The target is the archaeal large ribosomal subunit protein eL20: MNAYRAVGALKTGKFSWQKFSLELAADDEAQVTEQVYSNLGSRHKLKRQQIRIDEITLLDKDSITDITVQYLVGGAQ

The starting design is an 86-residue minibinder: SLEAVENAAYDALFFGEDALEEETDEDLRSILRDIIKYSHGYLRDKKERRRYARELRKARDRLRPYARGSEIALHIYKNLTIVINN

This is the structural model for those sequences.
């Protein structure tokens, strides 16, 4: 289980979009991609085509800011 | 500015993919695939940006006849013009 940062953009209107940045715990980048689509698609009611993932970066433990991600990759509370 | 040009390329890529999902005209689909491919290349490969911009100009010119009957084609056309003119 690793910590990742996913950066990209999502549709916010007919001809508008906004950038996003998410911290996620996953085993690999393929799982990060699926979690991004599931997470943002659920929150914003978006299809996969309406979410663009630009970058996925592996984070070291000292770079993690999300408490849930810290717990999941650290194996402790 | 470089940020504005990059945002225009992102916009064209984003709405190019959105249009491709709905579009059934094979000529327009071919144009959209090129726009998607070259906008992606423009953003990811800074060393080749002049080449991608030239290919985007060709694709934008092919898109022009569709911009009169399609709001999304017009939107993509305008953003590609921003990319190409830088």
């Amino acid at each position: 289980m690793n910590a990742y940062r996913a950066v990209g953009a999502l549709k916010t209107g007919k001809f508008s979009w906004q950038k996003f940045s998410l911290e996620l715990a996953a085993d690999d980048e393929a799982q990060v991609t699926e979690q991004v689509y599931s997470n943002l698609g659920s929150r914003h009611k978006l299809k996969r085509q309406q979410i663009r993932i630009d970058e996925i970066t592996l984070l070291d433990k000292d770079s993690i800011t999300d408490i849930t991600v810290q717990y999941l990759v650290g194996g402790a509370q | 500015s470089l940020e504005a040009v990059e945002n225009a390329a992102y916009d064209a890529l984003f709405f190019g993919e959105d249009a491709l999902e709905e579009e059934t005209d094979e000529d327009l689909r071919s144009i959209l695939r090129d726009i998607i491919k070259y906008s992606h290349g423009y953003l990811r490969d800074k060393k080749e940006r002049r080449r991608y911009a030239r290919e985007l100009r060709k694709a934008r010119d092919r898109l022009r006849p569709y911009a009169r009957g399609s709001e999304i084609a017009l939107h993509i056309y305008k953003n590609l013009t921003i990319v190409i003119n830088n």

The site is a patch of target strands and an adjoining loop, where aromatic W17 and F15 sit among charged K11, R52 and D54. The binder lays helix 1 across it, while helix 4 touches the loop. All structures and binding effects here are computer predictions, not measurements. Each step mutates the working design, the best so far, and is compared with it.

Is D11S bad news for binding?

Result: Yes, predicted binding suffers. On helix 1, binder D11 rests against target W17 and hydrogen-bonds to it. Serine may be too short to do the same in this arrangement, though the variant has no reliable pose to confirm that.

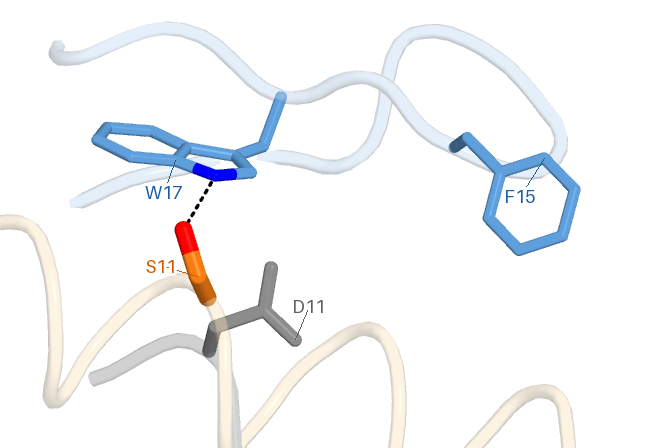
D11S beside target F15 and W17, with the old side chain gray, the new one orange and target residues blue. Dashes in these pictures mark polar contacts in a single prediction; only those that persist from model to model count as bonds in the text.

Would you expect D11F, F14Y and H75Y to loosen the binder's hold?

Result: Yes, the modelled hold loosens. Phenylalanine cannot supply binder D11's side-chain hydrogen bonding, and tyrosine adds a hydroxyl where binder F14 nestles among target A9, L10, K11, W17 and R52. Binder H75, on helix 4, has no steady contact to lose. No single mutation can be blamed.

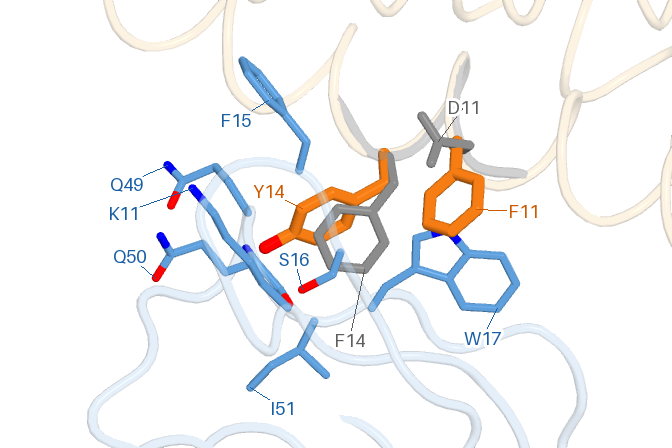
F14Y and D11F, overlaid on the earlier pose, near target K11, F15 and W17.

What happens if we go with F15M and H75Y?

Result: Predicted binding gets weaker. Binder F15 leans against its namesake, target F15. Flexible methionine may replace that ring poorly, although the helix 4 mutation could also contribute.

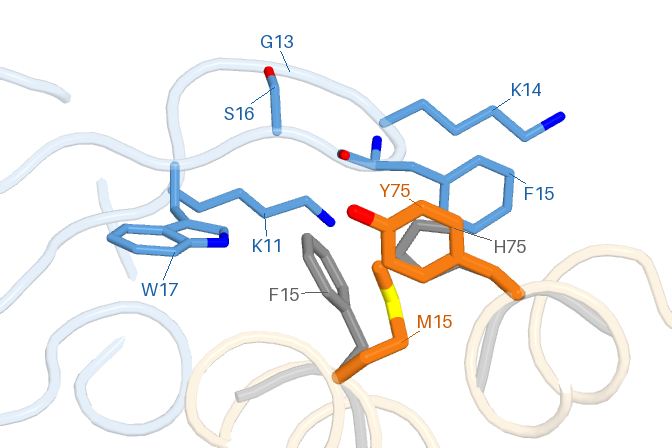
F15M and H75Y, overlaid on the earlier pose, around target K14, F15 and W17.

Might the variant with N7D and H75Y bind more poorly?

Result: Yes, poorer binding is expected. Binder N7 touches target W17 from helix 1. Aspartate keeps the shape but puts a negative charge beside that ring, a plausible cost that cannot be separated from H75Y.

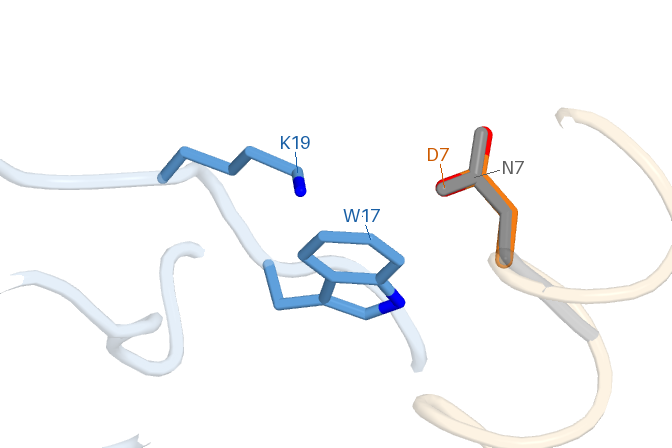
N7D, overlaid on the earlier pose, with target W17 and K19.

How do L13R, F14Q and D18E affect recognition of the target?

Result: Predicted recognition suffers. On helix 1, binder L13 lies against target R52, so arginine may bring repulsion. Glutamine removes binder F14's broadly contacting ring, and glutamate lengthens the side chain that forms a salt bridge with target K11. Any of these could matter.

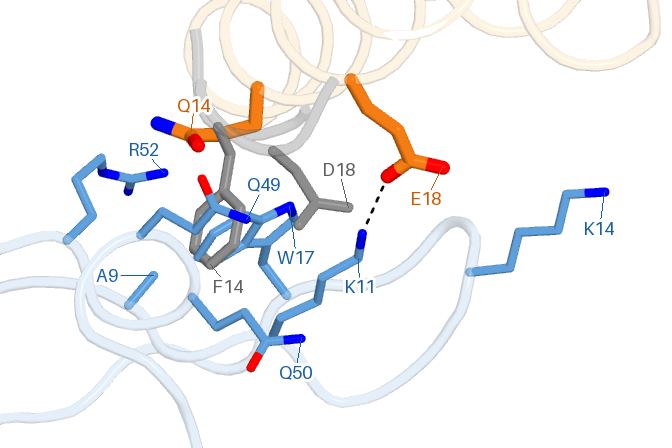
F14Q and D18E with target A9, K11, W17 and R52.

Where does the variant with N7S, D11S and F15V stand?

Result: It is predicted to fall behind the working design. All three mutations shrink binder side chains that touch target W17 or F15, perhaps leaving those rings less well covered.

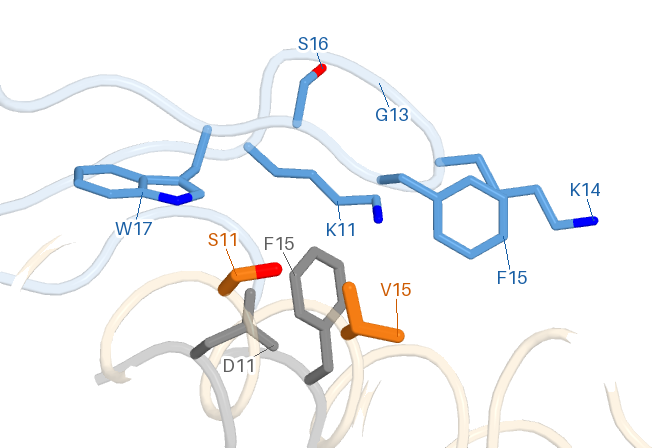
F15V and D11S near target F15, S16 and W17.

Do Y10K and H40Y spell trouble for binding?

Result: Yes, computed binding suffers. Binder Y10 sits against target W17 and D54, while binder H40, on helix 2, only grazes target R52. Lysine could in principle pair with the aspartate, but losing the aromatic surface may cost more.

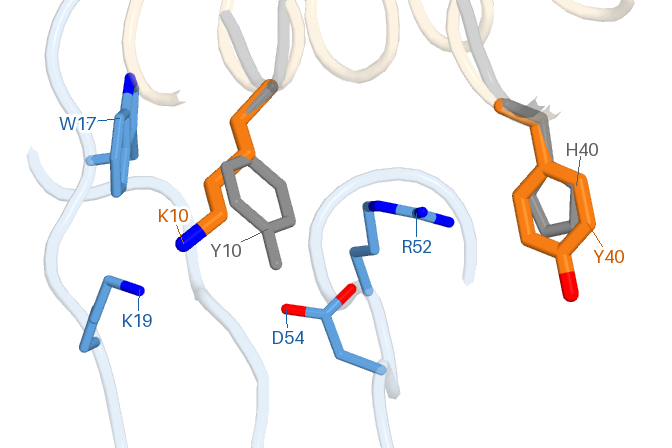
Y10K and H40Y, overlaid on the earlier pose, with target W17, K19, R52 and D54.

Would E21D, S39L and H75Y loosen the binder's grip?

Result: Yes, a looser grip is predicted. These binder positions, on helices 1, 2 and 4, have no lasting contact with the target in the working design, so contacts don't explain the drop.

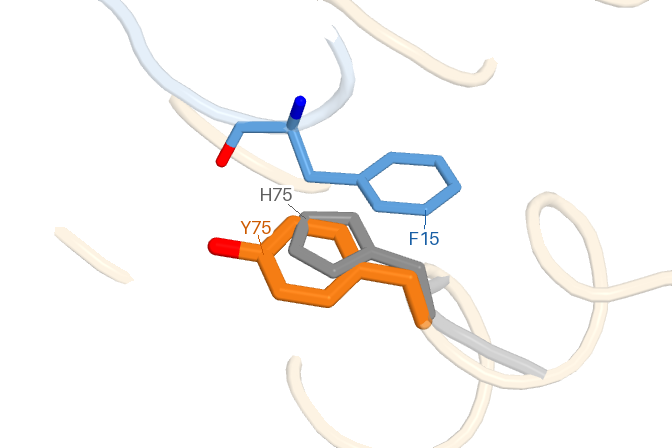
H75Y, overlaid on the earlier pose, beside target F15.

What happens to binding with F15D?

Result: It weakens in the prediction. Binder F15's contact with target F15 pairs two hydrophobic rings. Aspartate, charged and costly to pull out of water, is probably a poor substitute.

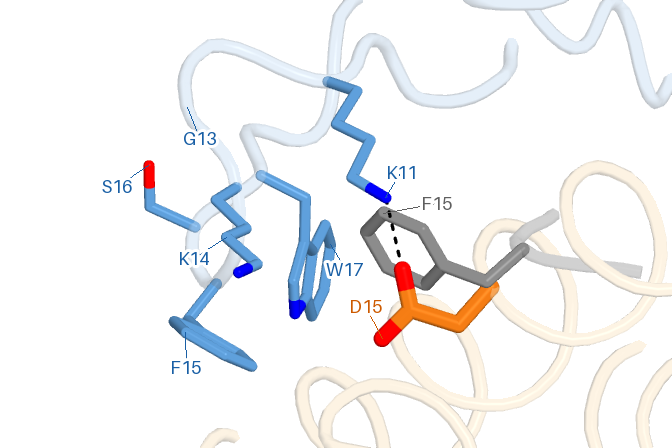
F15D near target K14, F15 and W17.

Might L13E make for a poorer binder?

Result: Yes, poorer binding is expected. Glutamate looks like a natural partner for target R52, but binder L13's nonpolar contact with that arginine may be worth more than an exposed charge pair.

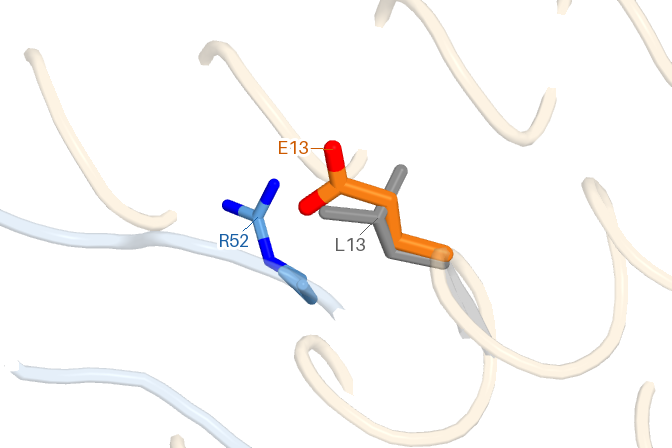
L13E, overlaid on the earlier pose, beside target R52.

What do F15Y, E17Y and R44D do to recognition?

Result: Modelled recognition suffers. The binder ring facing target F15 gains a hydroxyl, and binder E17, which brushes target Q49, grows bulkier. On helix 2, binder R44 skims target I53 and D54, so reversing its charge could repel that aspartate. Like the preceding variants, this one cannot be placed confidently on the target, leaving the explanation tentative.

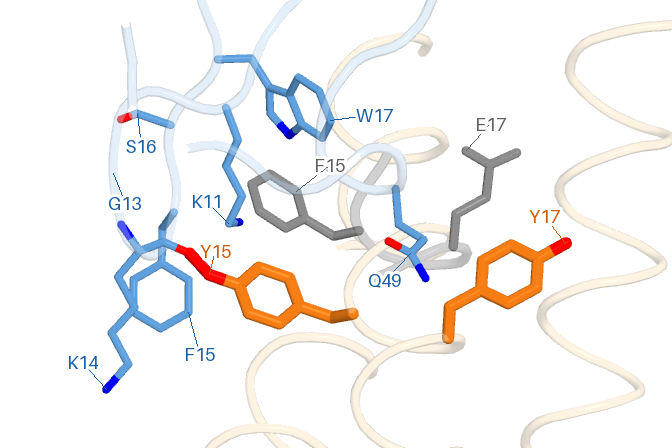
F15Y and E17Y with target F15, W17 and Q49.

Where do D11N and F15T leave the binder relative to the working design?

Result: Ahead in predicted binding, and both mutations are carried forward. Binder N11 touches target S16 and W17 and hydrogen-bonds to the latter's backbone. Binder T15 keeps contact with target F15 and adds a hydrogen bond to its backbone.

The pose also shifts. Target K19 gains a salt bridge with binder E6, a backbone hydrogen bond with binder N7 and contact with binder Y10. Binder N7 and Y10 stop resting against target W17, and binder L13 leaves target R52. Neutral polar side chains seem to suit this accessible backbone, though the mutations share the credit.

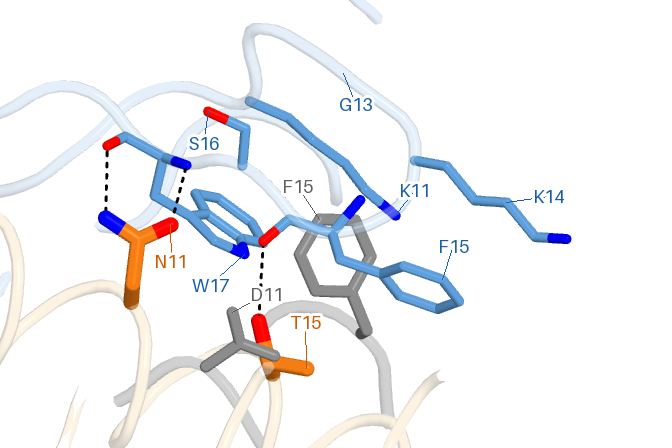
D11N and F15T with target F15, S16 and W17.

Is T15N bad news for binding?

Result: No, good news: predicted binding rises, and N15 joins the working design. It keeps threonine's contact and backbone hydrogen bond with target F15, and adds a hydrogen bond to target W17. Asparagine's amide reaches farther and can both donate and accept, which probably lets it bridge the two.

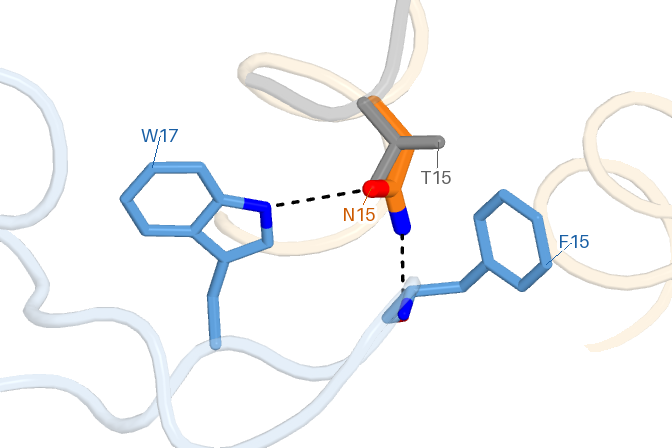
T15N with target F15 and W17.

Would you expect N15H to loosen the hold?

Result: Yes, the predicted hold loosens greatly, and no dependable pose emerges. Histidine is also polar, but its larger, rigid ring probably cannot reproduce asparagine's hydrogen bonds to target F15 and W17.

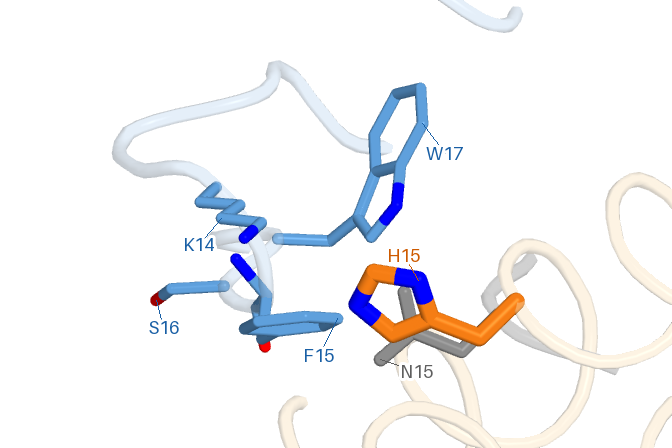
N15H with target K14, F15, S16 and W17.

What happens if we go with Y10W, N11D and R44N?

Result: Predicted binding gets far weaker, with no trustworthy pose. In the working design, binder Y10 fits against target V7, G8, A9 and K19 and hydrogen-bonds to target D54. Binder N11 bonds to target W17's backbone, and binder R44 holds target D54 by a salt bridge and a backbone hydrogen bond. A bulkier ring, a new negative charge and a shorter, neutral side chain could disrupt all three anchors.

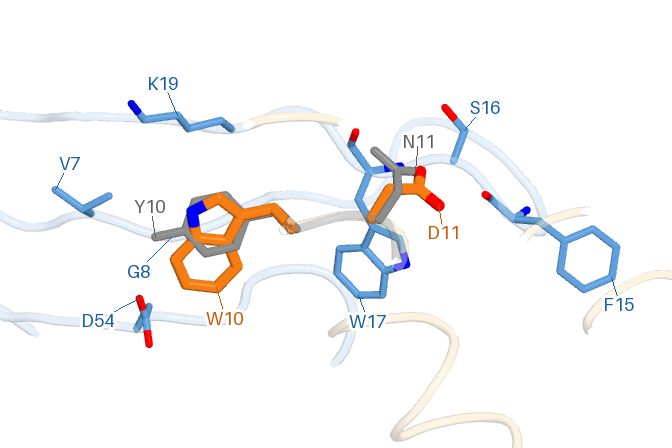
Y10W and N11D, overlaid on the earlier pose, near target W17, K19 and D54.

Might R44L, I72R and H75E together weaken binding?

Result: Yes, weaker binding is expected. Binder L44 still touches target E55 but loses arginine's bonds to target D54. Binder positions 72 and 75, on helix 4, contact target F15 both before and after. Elsewhere, binder N15 loses its hydrogen bond to target W17, and binder D18 its salt bridge to target K11. These polar losses may explain the decline.

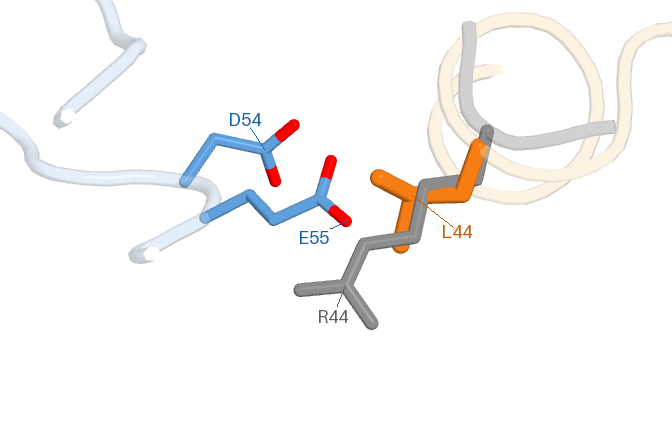
R44L beside target D54 and E55.

How does H75F affect recognition?

Result: Predicted recognition looks essentially the same, so the working design keeps H75. Either ring rests against target F15. Helix 1 sheds some contact with target V7 and W17, and the more hydrophobic ring brings no evident net gain.

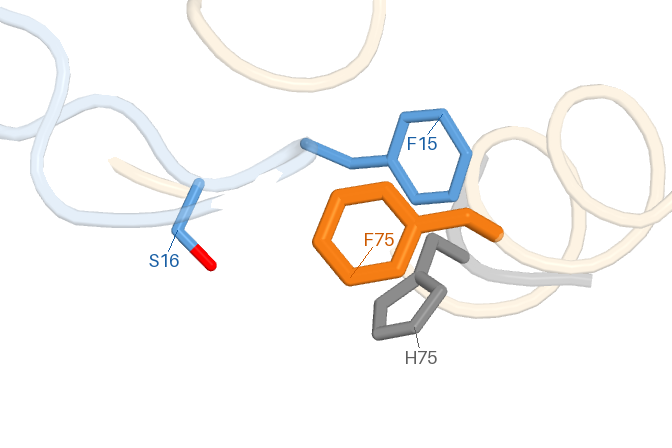
H75F beside target F15 and S16.

Where does the variant with N11S, F14Y and E48H stand?

Result: It is predicted to be ahead, and all three mutations are kept. Binder S11 preserves asparagine's contact and backbone hydrogen bond with target W17. Binder Y14 covers target A9, W17 and R52 as phenylalanine does, though its backbone no longer bonds to that arginine. Binder position 48, in a loop, makes no steady contact either way.

Binder N7, Y10 and D18 also lose links to target W17, V7 and K11, respectively, so contacts don't explain the gain. Serine at binder position 11 fares worse in the starting design, suggesting that its value depends on its neighbours and the pose.

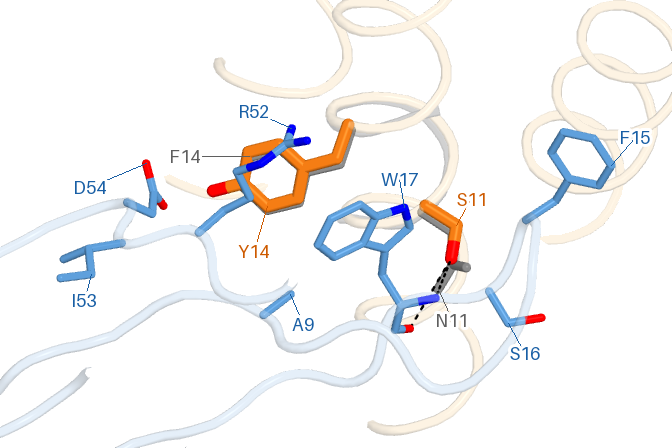
F14Y and N11S with target A9, W17 and R52.

This variant is the overall best. It differs from the start by D11S, F14Y, F15N and E48H, and is predicted to bind far better, with a confidently modelled interface.

Its sequence is: SLEAVENAAYSALYNGEDALEEETDEDLRSILRDIIKYSHGYLRDKKHRRRYARELRKARDRLRPYARGSEIALHIYKNLTIVINN

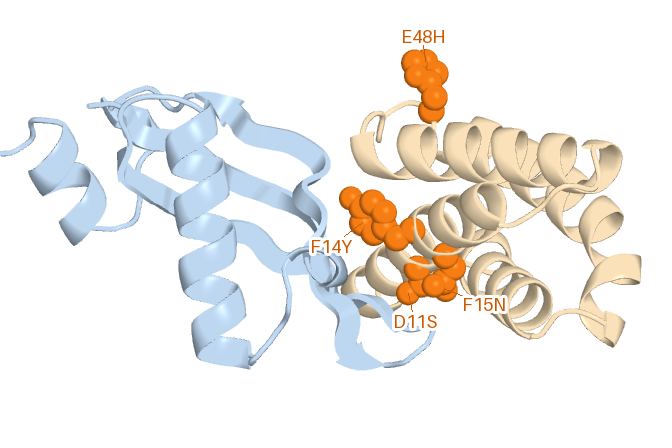
The final complex, with the target pale blue, the binder pale orange and side chains that differ from the start as orange spheres.

So what does this target want? The predictions favor small, neutral hydrogen-bonding side chains on helix 1, facing the backbone of target F15 and W17: serine or asparagine at binder position 11 and, most clearly, asparagine at 15. Beside them, aromatic binder Y10 and Y14 cover the strands around target A9, while binder I72 and H75 flank target F15.

Around that center, the predictions favor complementary charges. Binder E6 pairs with target K19, binder E17 and D18 with target R52, binder R44 with target E55, and binder E71 with target K14, though no step isolates these pairs. Binder N7 and H40 add hydrogen bonds to target K19's backbone and target D54.

The predictions argue against aspartate or histidine at binder position 15 and, in the starting pose, glutamate at 13. Replacing binder Y10 or R44 also looks unpromising, though that evidence comes only from combined mutations.